Designing a nanobody against a DUF952 domain-containing protein

The starting design is a 112-residue nanobody, modelled with all three of its CDR loops against a DUF952 domain-containing protein from Chlorarachniophyceae. The structures and the changes in binding described here all come from computation, and none has been measured.

Target sequence: MAQKQEIIYHMLEKKEWAACEGKEYYPKTYKQDGFTHATGEAKFLIKIANMFYKESKEEWVCIAIDTNKLKAEVKWEAPAPVGNKKGDESEPKVLFPHIYGPILHAEVVKVYPIVRCDKGEFLSIEGL

Starting nanobody: EVQLVESGGGLVQAGGSLRLSCVASGIGANLALMAWYRQPPGNERDWVATIYYTMIKYADSVKGRFTVSRDNAKNTLYLQMNSLEPEDTATYYCWDPLREIWGQGTLVTVSS

Computed backbone of the complex, before any changes:
Amino acid sequence: MAQKQEIIYHMLEKKEWAACEGKEYYPKTYKQDGFTHATGEAKFLIKIANMFYKESKEEWVCIAIDTNKLKAEVKWEAPAPVGNKKGDESEPKVLFPHIYGPILHAEVVKVYPIVRCDKGEFLSIEGL
Amino acid sequence: EVQLVESGGGLVQAGGSLRLSCVASGIGANLALMAWYRQPPGNERDWVATIYYTMIKYADSVKGRFTVSRDNAKNTLYLQMNSLEPEDTATYYCWDPLREIWGQGTLVTVSS
Repeated sequence: MAQKQEIIYHMLEKKEWAACEGKEYYPKTYKQDGFTHATGEAKFLIKIANMFYKESKEEWVCIAIDTNKLKAEVKWEAPAPVGNKKGDESEPKVLFPHIYGPILHAEVVKVYPIVRCDKGEFLSIEGL
Repeated sequence: EVQLVESGGGLVQAGGSLRLSCVASGIGANLALMAWYRQPPGNERDWVATIYYTMIKYADSVKGRFTVSRDNAKNTLYLQMNSLEPEDTATYYCWDPLREIWGQGTLVTVSS
């Protein structure tokens, strides 16, 4: 069972994070999803990266977000359905943190490099 | 513990359609990151599709013919298979990558 957490994790390209210093950050998926995906369990990020981002040639980072500093609302919800527009967000059994709004640099307490091999496989989050 | 149960397999003529279901149950069940695999007779399991929230990736061999969807209220993952070919004959499995749990599989046979 996922627990509500003070620190939640999100991954993005290193240059993407650097480019939004002093600005609001929204991931590219925000418009489509309506929120930013995060996780209380940082190892989820490595599995997702290997399933979706192995072709990327970029450096990636994991940002640790302090939910007590985050001005955007965090809702702990079930994933939204695809192909069916219905979900029961009022009483989900297993919850993940969704961030409704931007993330600011000041709200991130730590940035961790993500280690990749030469073949593009994501291996670990350095320091976690 | 989480359990995955596939259903909806059967015999279908080439060009036909089937819809597979994968129902997740148990404490901690979550469909945020799920995948479909298939195992043709006498072969290893092949990746079919992965879904993470609204991001979906398909194997080239099924792209345009298969569609993944998810109903969180029913804890159910779907695989809509259209324009089926004999090469699609396989046991189809759903897979939870985070918990590393497989379903029991459902057999799809596509006759020519």

Residues are numbered sequentially along each chain, without an antibody numbering scheme. In CDR1, N30 lies against target V94 and F96, A32 against target P79, and L33 against target M51. In CDR2, T50, Y52, M55 and K57 gather around target F52, while Y53 reaches target F35, H37, P79 and H98, and T54 hydrogen-bonds to target D33. CDR3 residues P97, L98 and E100 face a helical stretch of the target that carries F44, K47 and M51. Framework residues R70 and N72 add hydrogen bonds to the target backbone at A80 and P79.

1. The mutation A32->V, in CDR1, is predicted to be helpful. Alanine touches only target P79, whereas valine keeps that contact and also reaches target F96. Its extra methyl groups probably fill space between the two rings, burying more nonpolar surface. This candidate becomes the best design so far.

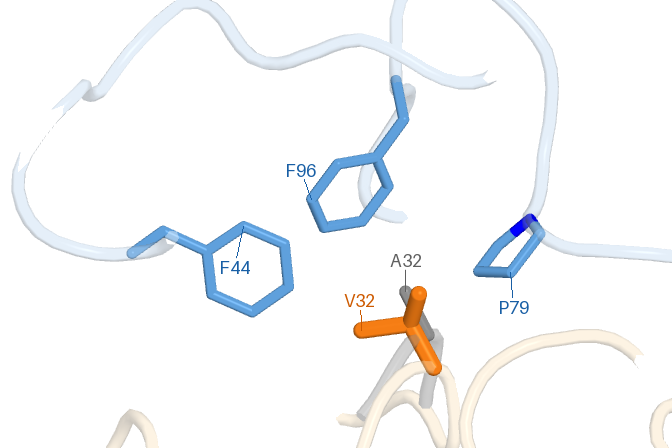
A32->V with target F44, P79 and F96, showing the old side chain in gray, the new one in orange and the target residues in blue. Dashes in these pictures mark polar contacts in a single prediction; the discussion ignores those that don't recur across predictions.

2. With Y52->V, in CDR2, predicted affinity is far lower than for the best design so far. The tyrosine rests against target H37, I48 and F52, but with valine the nanobody cannot be placed reliably on the target. There are no new contacts to interpret, though a short side chain plausibly cannot span the surface that the ring covers. Y52 stays.

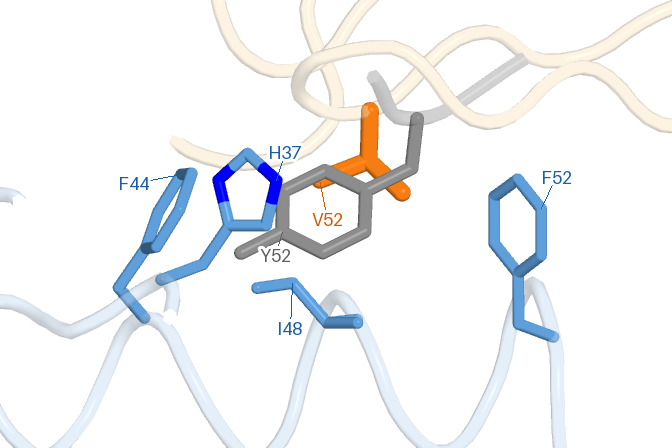
Y52->V with target H37, F44, I48 and F52.

3. T54->R, also in CDR2, is predicted to be harmless but brings no gain. Threonine touches target Q32 and hydrogen-bonds to target D33. Arginine also touches Q32, hydrogen-bonds to its backbone and forms a salt bridge with D33. The cost of ordering and desolvating a long, charged side chain may cancel the value of these interactions. Threonine is retained.

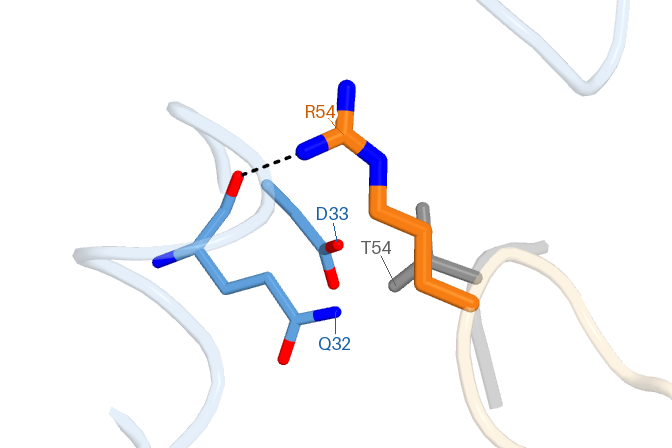
T54->R beside target Q32 and D33.

4. The candidate carrying M55->R, at the next CDR2 position, underperforms in silico. Methionine lies against target T29 and F52. Arginine keeps both contacts and adds a hydrogen bond to T29 and a salt bridge with target D33, so the contacts alone do not explain the decline. A neutral side chain may simply be a better neighbour for the F52 ring. The mutation is dropped.

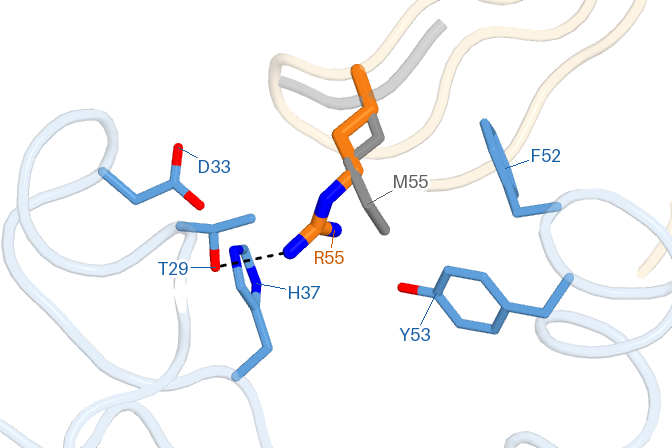
M55->R with the target's T29, D33, H37, F52 and Y53.

5. Y53->T, in the nanobody's CDR2, comes out far behind in the prediction. In the best design so far, the tyrosine fits among target F35, H37, P79, A80 and H98 and hydrogen-bonds to H98. Threonine touches and hydrogen-bonds to H37 alone. It offers a hydroxyl group, but apparently too close to the backbone to stand in for tyrosine's, and it is not kept.

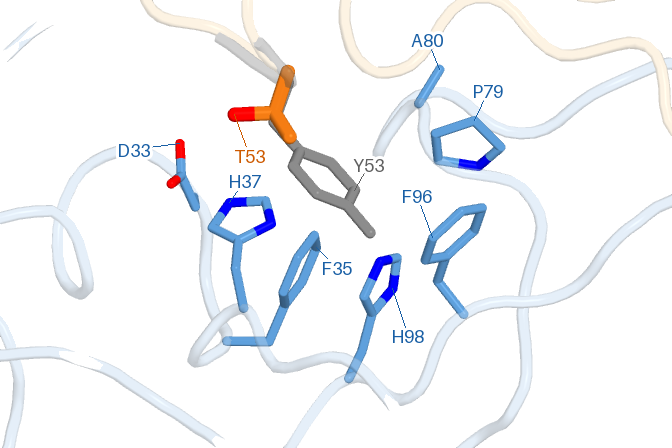
Y53->T among target F35, H37, P79, A80 and H98.

6. Predicted affinity is also far lower with Y53->H. Like threonine, histidine touches and hydrogen-bonds to target H37 while giving up target F35, P79, A80 and H98. This suggests that a polar aromatic ring is not enough when it lacks tyrosine's length. The tyrosine remains.

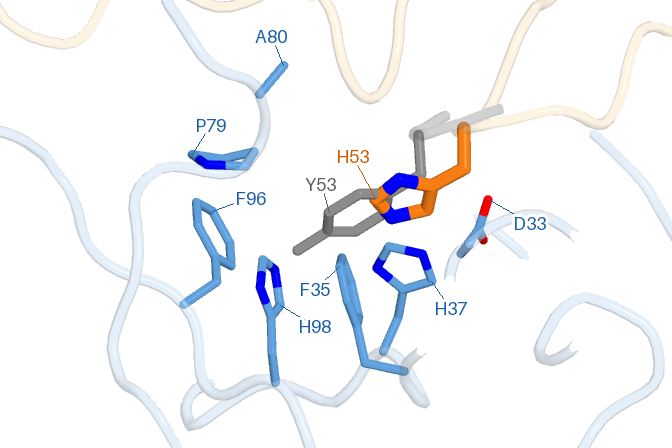
Y53->H with target F35, H37, P79, A80 and H98.

7. L98->F, in CDR3, outperforms the best design so far in silico. Leucine contacts target F44 and K47, and phenylalanine extends this to target I48 and F96. Nanobody L33 also gains contact with target K47 and I48. The larger ring seems to cover this hydrophobic, partly aromatic patch more fully. F98 is carried forward with V32.

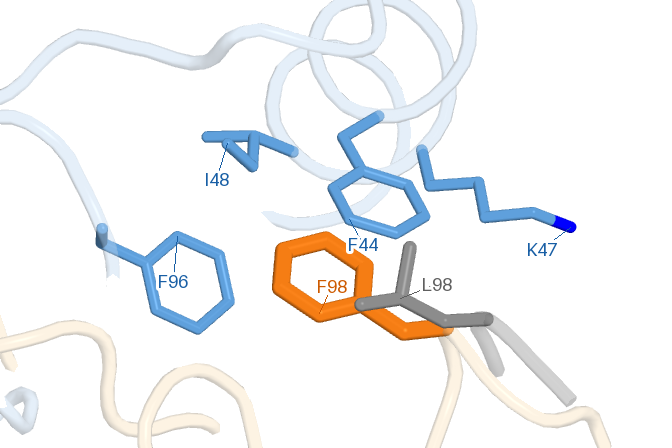
L98->F with target F44, K47, I48 and F96.

8. Y52->I, in CDR2, is predicted to be very harmful. Tyrosine lies against target H37, I48 and F52, whereas the isoleucine candidate yields no dependable model of the complex. Together with the valine result, this suggests that hydrophobicity alone does not satisfy the position, although neither mutation separates the role of the ring from that of its hydroxyl. Y52 is kept.

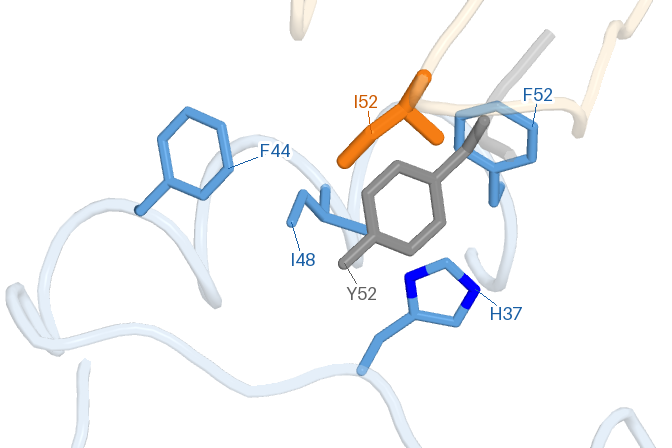
Y52->I beside target H37, F44, I48 and F52.

9. The candidate with P97->A, in CDR3, comes out ahead in the prediction. Both residues touch target M51, but proline's backbone hydrogen bond to target K47 is absent in this alanine model. Elsewhere, nanobody N30 gains a hydrogen bond to the backbone of target V94, and nanobody T54 trades a hydrogen bond to target Q32 for one from its own backbone to target D33. Removing proline's rigid ring may let the whole interface settle differently. A97 joins the best design so far.

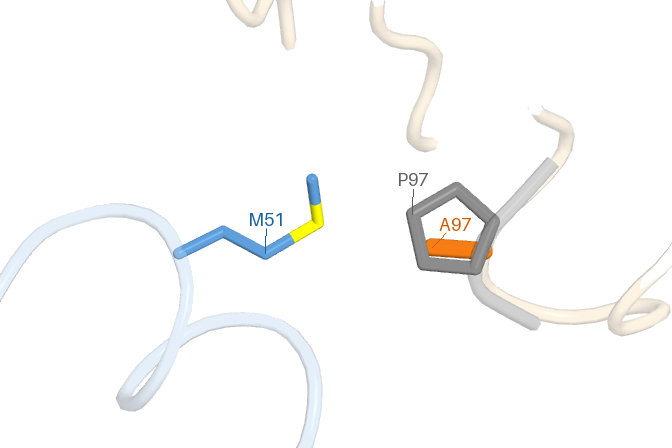
P97->A next to target M51.

10. Y53->V, in CDR2, underperforms by a wide margin in silico. Valine touches only target H37, losing target F35, P79 and H98 along with the hydrogen bond to H98. The neighbouring nanobody residue T54 also loses its packing against target Q32 and D33 and its backbone hydrogen bond to D33, so the tyrosine may help hold this part of the loop in place. The mutation is discarded.

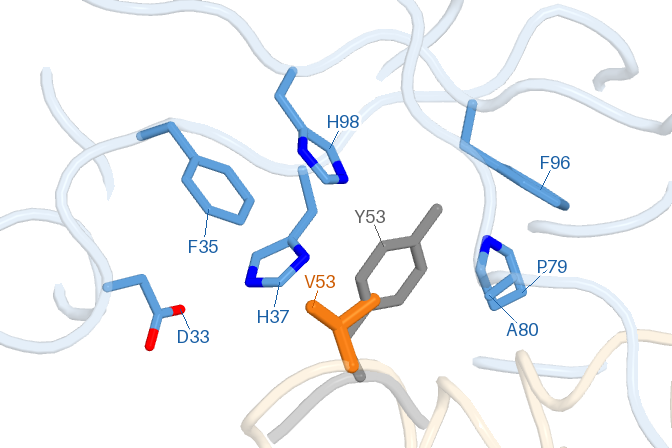
Y53->V with target D33, F35, H37, P79 and H98.

11. With Y53->L, predicted affinity is again far lower. Leucine is larger than valine, yet of tyrosine's partners it too keeps only target H37, and the backbone hydrogen bond from nanobody T54 to target D33 again disappears. Branched aliphatic bulk appears to be a poor substitute for a long, flat side chain with a polar tip. The best design so far is unchanged.

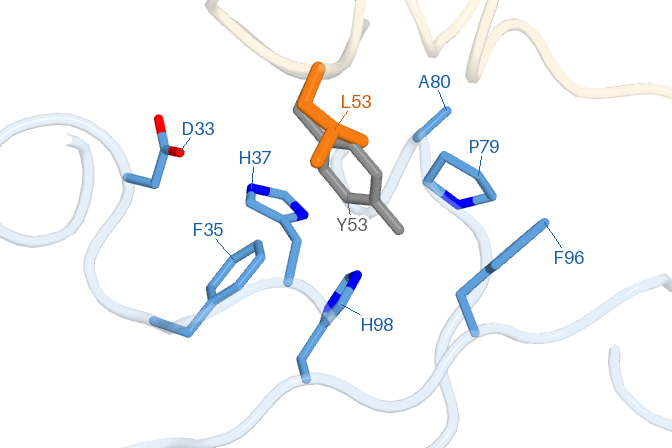
Y53->L among target D33, F35, H37, P79 and H98.

12. Predicted affinity is higher with E100->D, in CDR3. Glutamate forms a salt bridge with target K47, whereas the shorter aspartate makes no lasting contact with the target. Nanobody V32, L33 and Y52 all gain contact with target F44, while nanobody F98 loses its packing against target K47 and I48. The benefit therefore seems indirect: releasing the salt bridge may let the loops close around F44. D100 is carried forward with V32, A97 and F98.

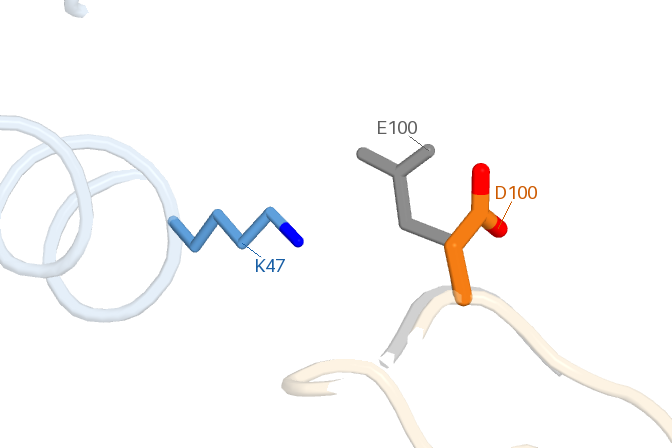
E100->D with target K47.

13. Y53->F, which removes only the hydroxyl of the CDR2 tyrosine, is predicted to be very harmful. The ring still touches target H37, P79 and H98, but loses the hydrogen bond to H98 and the contacts with target F35 and A80. Nanobody N30 also loses its packing against target K93 and V94, and V32 parts from target F44. A hydrogen bond from nanobody N72 to the target P79 backbone and renewed contact of F98 with target K47 and I48 do not compensate. The hydroxyl probably helps seat the ring, and tyrosine is retained.

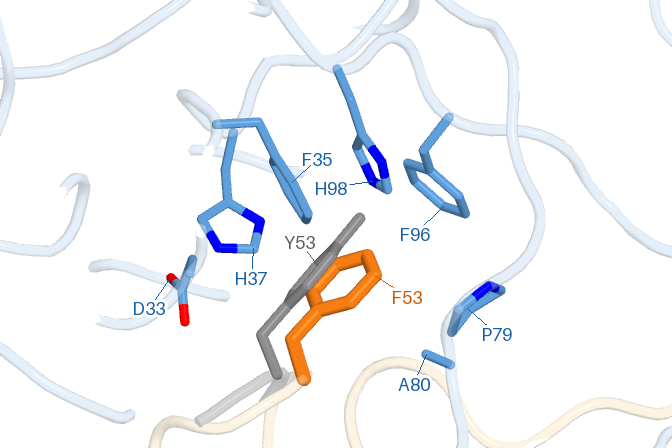
Y53->F with target F35, H37, P79, A80 and H98.

14. The mutation L33->D, in the nanobody's CDR1, comes out far behind in the prediction. Leucine sits against target F44, K47, I48 and M51, and with aspartate no reliable binding arrangement emerges. Although K47 is a possible charge partner, the surroundings are mostly nonpolar, and burying a carboxylate there is likely to be costly. L33 stays.

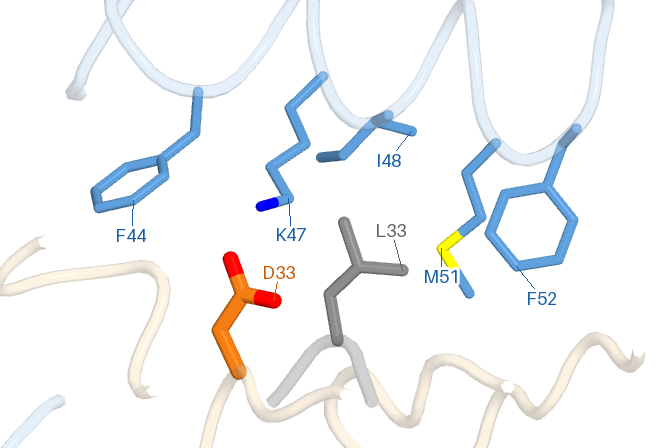
Nanobody L33->D with target F44, K47, I48, M51 and F52.

15. A97->D, in CDR3, greatly underperforms in silico. In the best design so far, alanine touches target M51, and its backbone now hydrogen-bonds to target K47. Aspartate keeps that bond and adds a salt bridge with K47, but loses M51. Nanobody V32 also loses target F44, and F98 loses its own backbone hydrogen bond to K47. The charge pair appears to be worth less than the contacts it displaces, and alanine is kept.

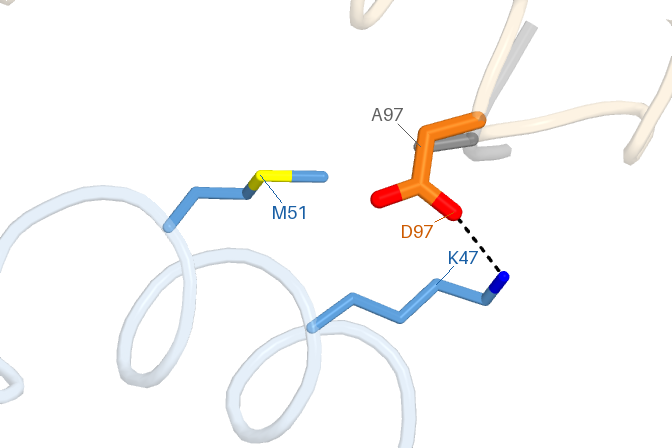
A97->D beside target K47 and M51.

16. With Y53->K, in CDR2, predicted affinity is far lower. Lysine is long enough to hydrogen-bond to target H37 and H98 and to lie against H37 and P79, but it lacks tyrosine's packing against target F35, A80 and H98. Nanobody T54 also loses a hydrogen bond to target D33, and M55 loses target T29. Reaching H98 with a flexible, charged chain seems insufficient without the ring, and the mutation is rejected.

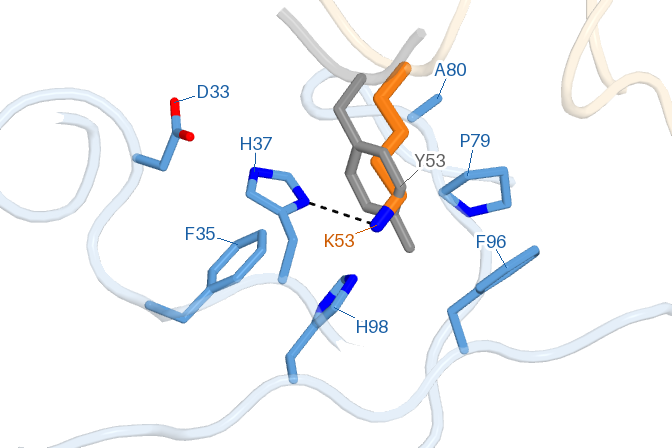
Y53->K with target D33, F35, H37, P79, A80 and H98.

The best design overall is candidate 12, which combines A32->V, P97->A, L98->F and E100->D. Its predicted affinity is far higher than that of the starting design, and its interface is modelled with confidence.

Final nanobody: EVQLVESGGGLVQAGGSLRLSCVASGIGANLVLMAWYRQPPGNERDWVATIYYTMIKYADSVKGRFTVSRDNAKNTLYLQMNSLEPEDTATYYCWDAFRDIWGQGTLVTVSS

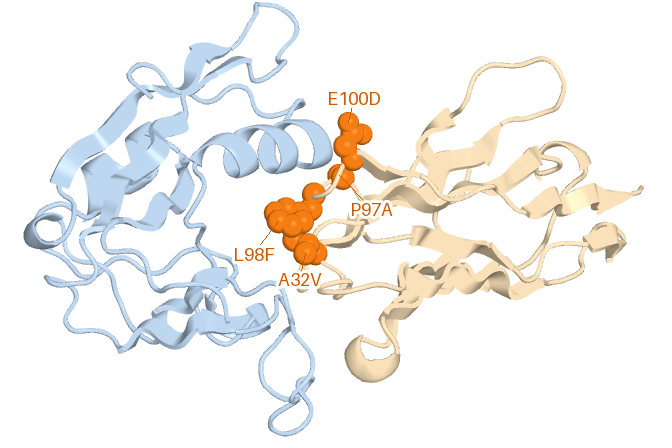
The final complex, with the target in pale blue, the nanobody in pale orange and the side chains that differ from the start as orange spheres.

Against this target, the predictions favor a binder anchored by two CDR2 tyrosines. Binder Y53 supplies both a ring that fits among target F35, H37 and P79 and a hydroxyl that bonds to target H98. Threonine, histidine, valine, leucine, phenylalanine and lysine all fall far short there. Binder Y52 covers target F44, I48 and F52, and neither valine nor isoleucine replaces it.

Around these anchors, the predictions favor nonpolar side chains facing target F44, M51 and F96: valine at binder position 32, leucine at 33, alanine at 97 and phenylalanine at 98. Methionine is preferred to arginine at 55, while 54 accepts threonine or arginine. At 100, an aspartate that stays clear of the target is preferred to a glutamate paired with target K47. The changes to avoid are replacing either tyrosine, placing aspartate at binder position 33 or 97, and giving up hydrophobic contact for a salt bridge, since none of the salt bridges added to target D33 or K47 raises predicted affinity.